Nanobody interface chemistry against a Pseudomonas tetracyclin repressor-like protein

A binder at this site had to accommodate mixed chemistry: helices bearing charged, polar and nonpolar side chains, and loops containing prolines and other aliphatic residues. The problem was to cover nonpolar surface without burying charges or hydrogen-bonding groups that lacked partners. The target was a tetracyclin repressor-like C-terminal domain-containing protein from Pseudomonas, and the sequence used may represent a single domain.

Target sequence: MECSVRDRIRRLEVLPNAGMAITGFFAEVLNRTLTDPLHRGCLLVNSALEATAEDPDLRQAIATELETIRCFFRDRLLAFSKQSSGAVVIDGCQGANHLLSVLLGVRVLARVSPDPTCVTEAIEIALNNLGLPPLVHSNVH

Starting nanobody (VHH): EVQLVESGGGLVQAGGSLRLSCVASGIILDPLINAWYRQPPGNERDWVATIFNDEIDYADSVKGRFTVSRDNAKNTLYLQMNSLEPEDTATYYCWDFSNDIWGQGTLVTVSS

Computed backbone of the complex, before any changes:
């Protein structure tokens, strides 16, 4: 299967609400993590942990895919800051790096732990820290 | 066979109401993200509304007049259209995020 990350990004980029696009990205990641009995992730993201200097072509392919994801997060964060009336200005580059780190961490946690709580909490905290929509409907905000 | 089927379109006078349905078969609608789009005659497809979890986001041109709902038990997405205007004339499509599929569309014609 072609890496579904590019397909996910393409589908989410057409959503007018940039915050929903980012939260939707993580919601799908979480849903696939919880419903995949083989606990498989995107092979390219998982391969980032195995990349070595001895395989520069693989390392470059991984870096390219990670950059694609970082650009998606950055572009959606910039759009979100424009859409959010009275919202905090978010540094798109810093926010994107944070979200990418959370994504990679979630993939690692999902492979070694059957408990979805840690993965869900990591995502929710990251979304909340950036003022993004939560994974679940919340009346507290 | 995987498909979305819209229904409920038709001819209606300005100020009238219609309720569109989108029934999924062969798949389960994404519990998080579904949307309605419309294509006015001779124009590009325009976004109408997105339902994301329990939140709904509407295009400015339909806000206050259109209402989206979803019945997961019936695998159905709805669009209630009130106070219809001739500018609402279009073929209406539903879209499912998880499967990236579109319905065949249902035509709504609003006469002045």
């Amino acid at each position: 299967m072609e890496c579904s990350v590019r397909d996910r990004i393409r589908r989410l980029e057409v959503l007018p609400n940039a915050g929903m696009a980012i939260t939707g990205f993580f919601a799908e990641v979480l849903n696939r993590t919880l419903t995949d009995p083989l606990h498989r992730g995107c092979l390219l993201v998982n391969s980032a942990l195995e990349a070595t200097a001895e395989d520069p072509d693989l390392r470059q392919a991984i870096a390219t895919e990670l950059e694609t994801i970082r650009c998606f997060f950055r572009d959606r964060l910039l759009a979100f800051s424009k859409q959010s009336s009275g919202a905090v200005v978010i540094d798109g580059c810093q926010g994107a790096n944070h979200l990418l780190s959370v994504l990679l961490g979630v993939r690692v946690l999902a492979r070694v732990s059957p408990d979805p709580t840690c993965v869900t909490e990591a995502i929710e905290i990251a979304l909340n820290n950036l003022g993004l929509p939560p994974l679940v409907h919340s009346n507290v905000h | 066979e995987v498909q979305l089927v819209e229904s409920g379109g038709g001819l209606v006078q300005a100020g009238g109401s219609l309720r569109l349905s989108c029934v999924a078969s062969g798949i389960i609608l994404d519990p998080l993200i579904n949307a309605w789009y419309r294509q006015p005659p001779g124009n590009e497809r325009d976004w109408v509304a997105t339902i994301f979890n329990d939140e709904i986001d509407y295009a400015d041109s339909v806000k206050g007049r259109f209402t989206v709902s979803r019945d997961n038990a019936k695998n159905t997405l709805y669009l209630q259209m009130n106070s219809l205007e001739p500018e609402d004339t279009a073929t209406y499509y539903c879209w499912d995020f998880s499967n990236d599929i579109w319905g065949q569309g249902t035509l709504v014609t609003v006469s002045s």

Residues were numbered sequentially along each chain, not by an antibody scheme. All structures, and the outcomes judged from their interfaces, were computed rather than measured. Each trial was built on and compared with the best design so far, called the reference. The first reference was the starting nanobody, which could not be placed reliably on the target.

1. I33V/F52G reduced predicted binding. The replacements shortened an aliphatic side chain in CDR1 and removed an aromatic ring from CDR2. Less nonpolar surface may have been the cost, but neither design had a dependable binding geometry, so the comparison was uncertain.

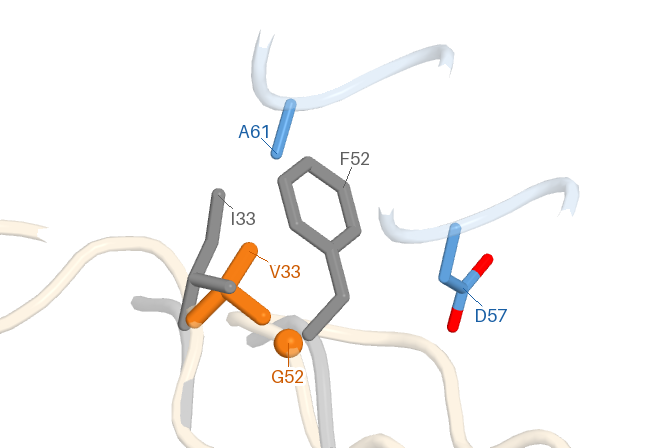
F52G/I33V near target Asp57 and Ala61, with the old binder laid onto the new pose, old side chains gray, new ones orange and target residues blue. Here and below, any dashes link polar atoms that lie close in one sampled model; only those that persist from model to model count as bonds in the text.

2. I33L/D57A/F97H was also expected to give a weaker binder. It altered branching in CDR1, removed a carboxylate from CDR2 and put a more polar ring in CDR3. Placement remained uncertain, leaving no contacts to interpret, and the starting design stayed the reference.

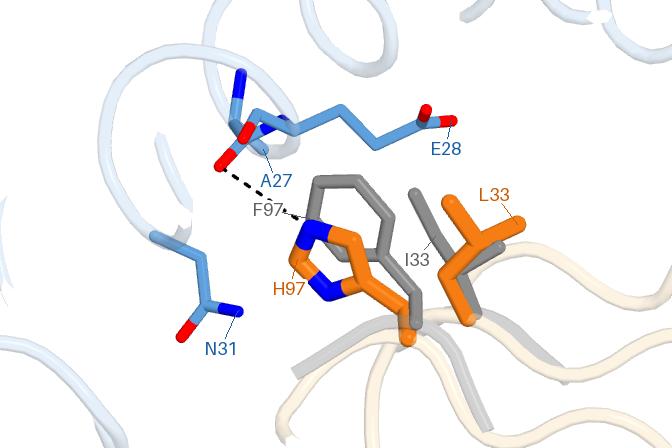
F97H/I33L near target Ala27, Glu28 and Asn31, with the old binder laid onto the new pose.

3. E55M/I56T greatly improved predicted binding. The nanobody now adopted a well-defined position, with CDR2 Met55 against target Pro133 and binder Thr56 grazing target Met20. An uncharged, flexible side chain plausibly suited the proline ring better than glutamate had, although the two replacements were not tested separately. Both were carried forward.

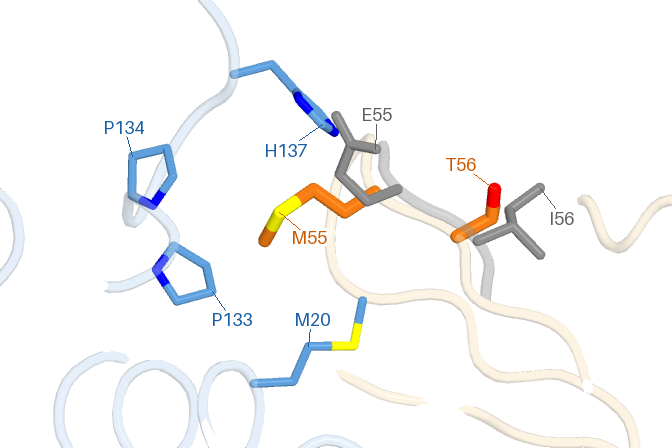
E55M/I56T with target Met20, Pro133, Pro134 and His137.

4. With D54E/F97N, predicted binding was sharply reduced. In the reference, CDR2 Asp54 had no persistent contact, whereas CDR3 Phe97 lay against target Arg11, Leu12 and Glu28 and hydrogen-bonded to that arginine through its own backbone. The variant had no reliable placement. Losing the ring's packing may have mattered in this setting, but its share could not be isolated.

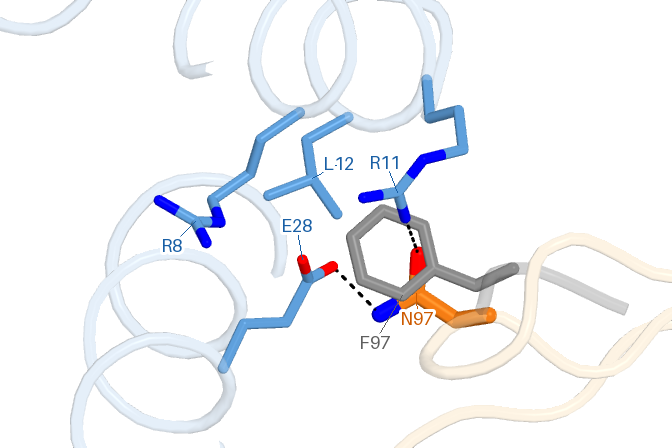
F97N with target Arg8, Arg11, Leu12 and Glu28.

5. F52L/N53F/S98Y was expected to be a weaker binder. In CDR2, Leu52 kept the former ring's contacts with target Met20, Thr23 and Gly24 but lost Ala27, while Phe53 reached target Leu135 and Val136, where asparagine had made no steady contact. CDR3 Tyr98, like the serine before it, only brushed the target. Elsewhere, binder Asp30 came close to target Glu28, and binder Tyr37 lost its hydrogen bond to the target Val14 backbone. Charge repulsion and lost contacts may have outweighed the new packing.

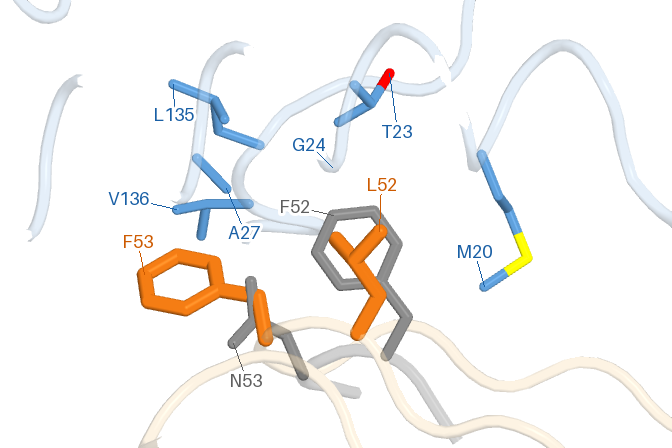
F52L/N53F with target Met20, Thr23, Gly24, Ala27, Leu135 and Val136.

6. N53F/M55N left predicted binding essentially unchanged. Binder Phe53 gained contacts with target Ala27, Leu135 and Val136. Binder Asn55 exchanged methionine's packing against target Pro133 for hydrogen bonds to His137 and the backbone of Pro134 and Leu135. Losses elsewhere, including the bond from binder Tyr37 to target Val14, may have offset these gains, as may the cost of stripping water from polar groups. The pair was not retained.

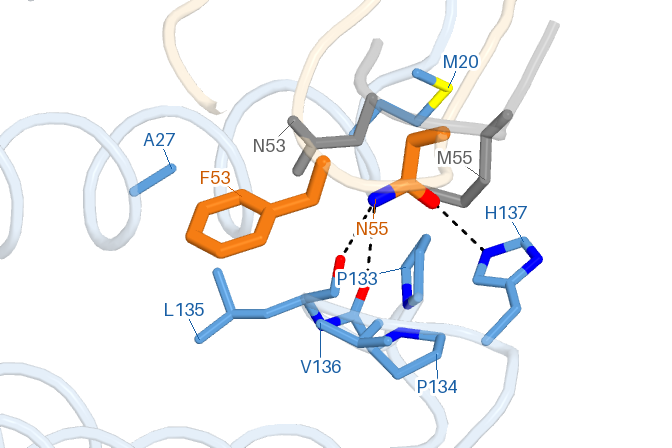
M55N/N53F with target Met20, Ala27 and Pro133 through His137.

7. T50E/F97W strongly reduced predicted binding, and the complex was no longer well defined. CDR2 Thr50 had sat at the edge of target Leu15 and Met20, nonpolar neighbors that offered a carboxylate no partner. Tryptophan might also have been too bulky for the space that binder Phe97 had occupied. Either replacement could have been responsible.

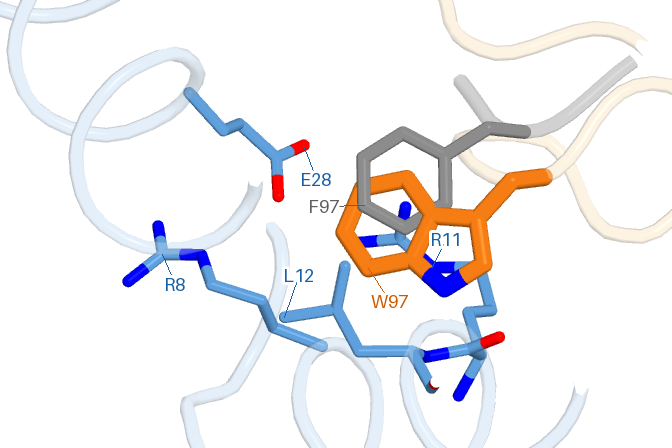
F97W near target Arg8, Arg11, Leu12 and Glu28, with the variant laid onto the earlier design's pose.

8. M55T/D100E was expected to be a much weaker binder. Binder Met55 had rested on target Pro133, and CDR3 Asp100 had formed a salt bridge with target Arg10 while lying near target Asp7. Threonine shortened the first side chain, and glutamate extended the second in a region of mixed charge. Altered reach was a possible cause, but the variant's placement was too uncertain to show it.

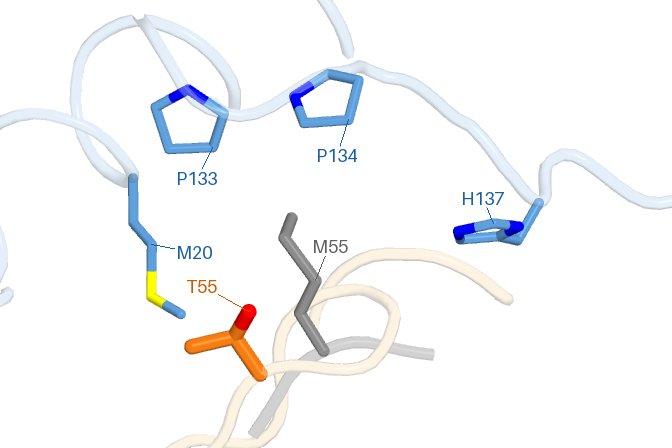
M55T with target Met20, Pro133, Pro134 and His137.

9. After F52Y/D57S/S98D, predicted binding fell steeply and no dependable pose remained. Tyrosine added a hydroxyl to the ring covering the target helix from Met20 to Ala27. Serine shortened binder Asp57, which had hydrogen-bonded to target Asn17 and contacted Met20, and aspartate added charge where binder Ser98 had skimmed target Arg11. Disturbed CDR2 contacts were a plausible but unproven explanation.

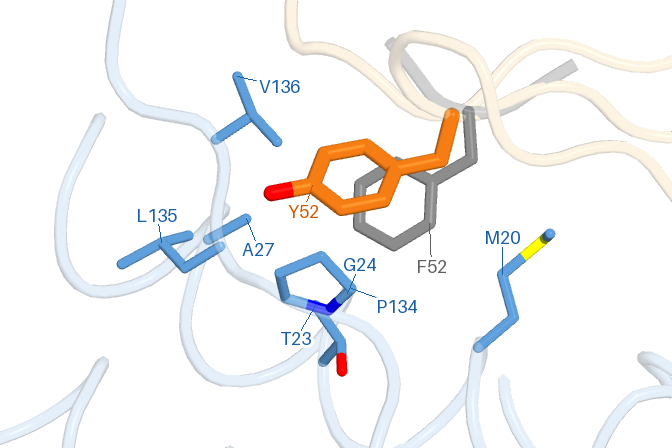
F52Y with target Met20, Thr23, Gly24, Ala27 and Pro134 through Val136.

10. L32I/F97N reduced predicted binding. CDR1 Ile32 preserved leucine's contact with target Ala27. Binder Asn97 kept the backbone hydrogen bond to target Arg11 and added another, but gave up the ring's packing against Arg11, Leu12 and Glu28. Binder Tyr37 and Phe52 also lost contact with target Val14 and Gly24, respectively. Here the extra bond apparently did not repay those losses.

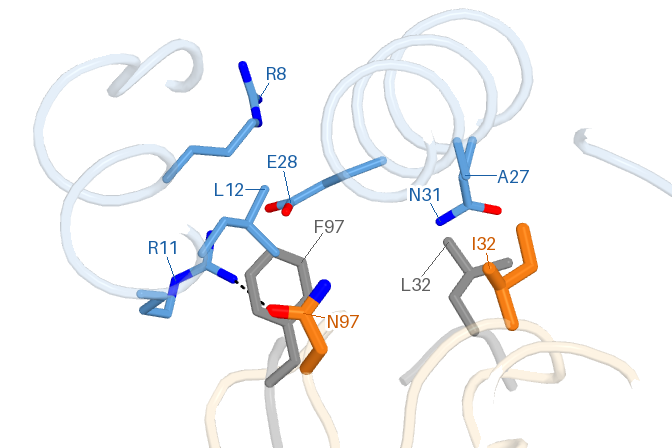
F97N/L32I with target Arg11, Leu12, Ala27, Glu28 and Asn31.

11. I33V/D54T was expected to bind far more weakly, and its position on the target was unresolved. Binder Ile33 had touched target Leu15, whereas binder Asp54 had no steady partner. Valine, one carbon smaller, may have fallen short of the leucine, although an effect of threonine on the shape of CDR2 could not be excluded.

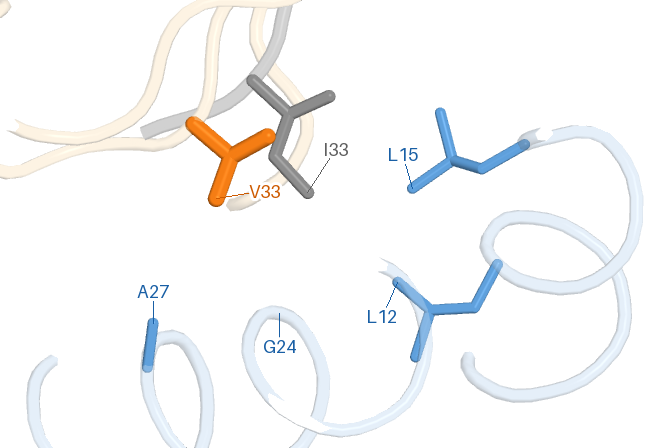
I33V with target Leu12, Leu15, Gly24 and Ala27.

12. D57Y/F97Y/D100N caused a large reduction in predicted binding. All three binder positions had made polar contacts, with target Asn17, Arg11 and Arg10, respectively. The replacements put a bulky ring at the first, added a hydroxyl at the second and removed the salt-bridging charge at the third. No trustworthy pose emerged, and their contributions could not be separated.

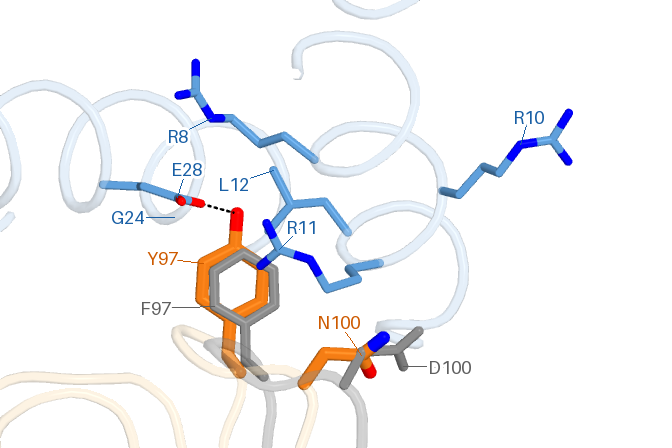
F97Y/D100N with target Arg8, Arg10, Arg11, Leu12 and Glu28.

13. P31D/F52L/D54E improved predicted binding. CDR1 position 31 had no steady contact before or after. Binder Leu52 retained packing against target Met20, Thr23 and Gly24, though not Ala27, and the longer Glu54 reached target His137. Binder Leu32, Ile33 and Phe97 gained contacts with target Asn31, Gly24 and Arg8, respectively, while hydrogen bonds to target Val14 and Asn17 were lost. Because F52L and D54E had each appeared in a less favorable variant, the benefit probably depended on the accompanying residues. This design became the reference.

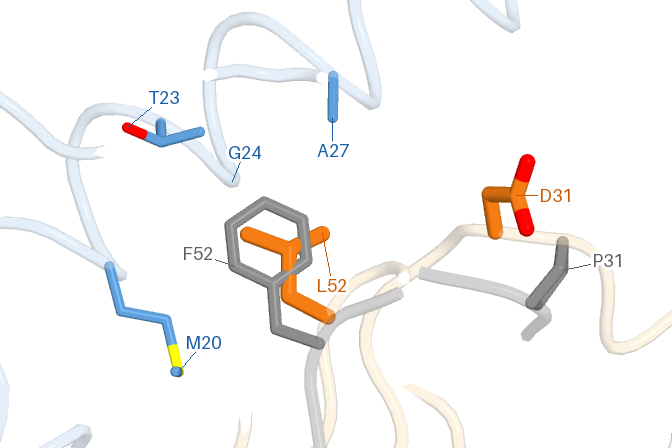
F52L/P31D with target Met20, Thr23, Gly24 and Ala27.

14. M55N/F97N was expected to be a stronger binder. Binder Asn55 traded packing against target Met20 and Pro133 for hydrogen bonds to His137 and the Pro134 backbone. Binder Asn97 replaced the ring's broad contacts with hydrogen bonds to both the backbone and side chain of target Arg11. Binder Asp57 regained its bond to target Asn17, binder Trp95 shifted from target Arg11 to Leu15, and binder Asp100 lost a salt bridge to that arginine. Neither asparagine had accompanied a gain earlier, suggesting that this pairing or the new reference positioned the amides better. Both were kept.

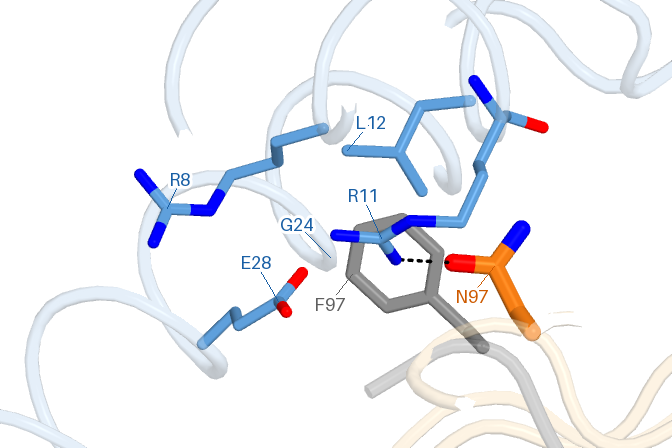
F97N with target Arg8, Arg11, Leu12, Gly24 and Glu28.

15. With D30S/E54N/N55Y, predicted binding was about the same. CDR1 Ser30 lost aspartate's marginal contact with target Asn31, and binder Asn54 touched target His137 as glutamate had. Binder Tyr55 gave up asparagine's hydrogen bonds and lay against target Met20 and Pro133, suggesting that packing could substitute for polar contacts here. The reference was retained.

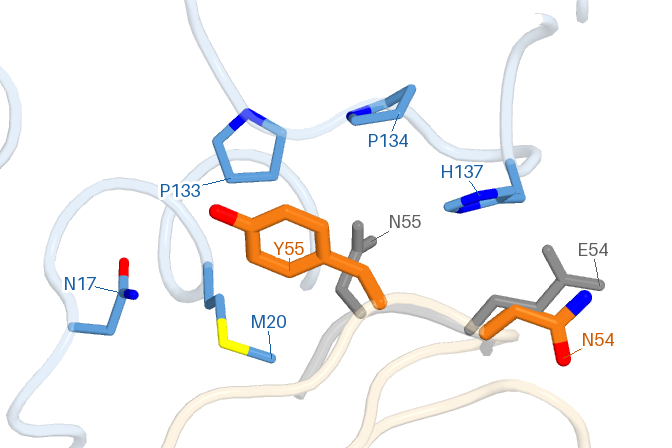
N55Y/E54N with target Asn17, Met20, Pro133, Pro134 and His137.

16. L32F/T50V reduced predicted binding. Binder Phe32 kept leucine's contact with target Asn31 but lay against Glu28 instead of Ala27, while binder Val50 contacted target Met20 as threonine had. The salt bridge from binder Asp100 to target Arg10 disappeared. The larger ring may have shifted the interface, although loss of the threonine hydroxyl could also have contributed. Neither replacement was kept.

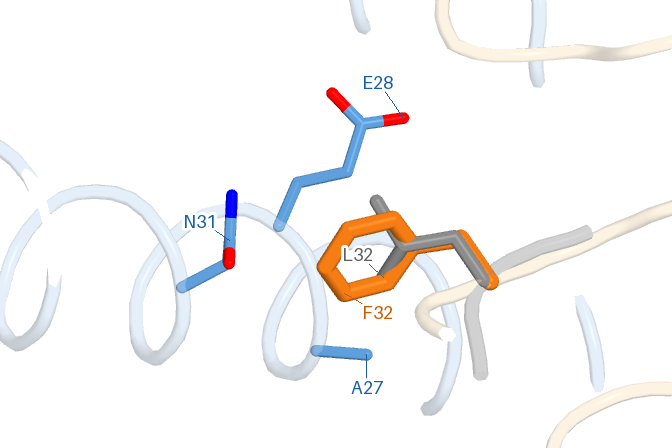
L32F with target Ala27, Glu28 and Asn31.

The best design overall came from trial 14 and differed from the start by P31D/F52L/D54E/E55N/I56T/F97N. Its interface was modelled with confidence, and it was expected to be a much stronger binder than the starting nanobody.

Final sequence: EVQLVESGGGLVQAGGSLRLSCVASGIILDDLINAWYRQPPGNERDWVATILNENTDYADSVKGRFTVSRDNAKNTLYLQMNSLEPEDTATYYCWDNSNDIWGQGTLVTVSS

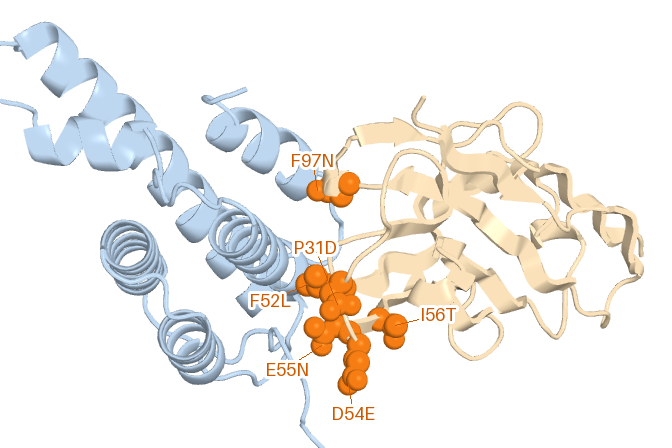
The final complex, with the target pale blue, the binder pale orange and side chains that differ from the start as orange spheres.

The predictions favored a largely nonpolar patch supported by well-placed polar groups. Medium-sized binder side chains (Leu32, Ile33, Thr50 and Leu52) covered the target helix from Met20 to Asn31, while binder Ile33, Trp95 and framework Trp47 met the target's Leu15 and Pro16. Binder Asn53, Glu54 and Asn55 engaged the target loop from Pro134 to His137, with position 55 accepting either a hydrogen-bonding amide or a larger uncharged side chain that reached target Pro133. Binder Asp57, Asn97 and Asp100 supplied short polar partners for target Asn17, Arg11 and Arg10, respectively.

The predictions disfavored variants that shortened binder Ile33, enlarged Leu32, put a charge at position 50, replaced Asp57 or Asp100, or carried glycine or tyrosine at 52, threonine at 55 or a ring larger than phenylalanine's at 97. Every trial combined replacements, so these preferences remained inferences. In particular, leucine at 52, glutamate at 54 and asparagine at 55 and 97 were favored only in certain combinations.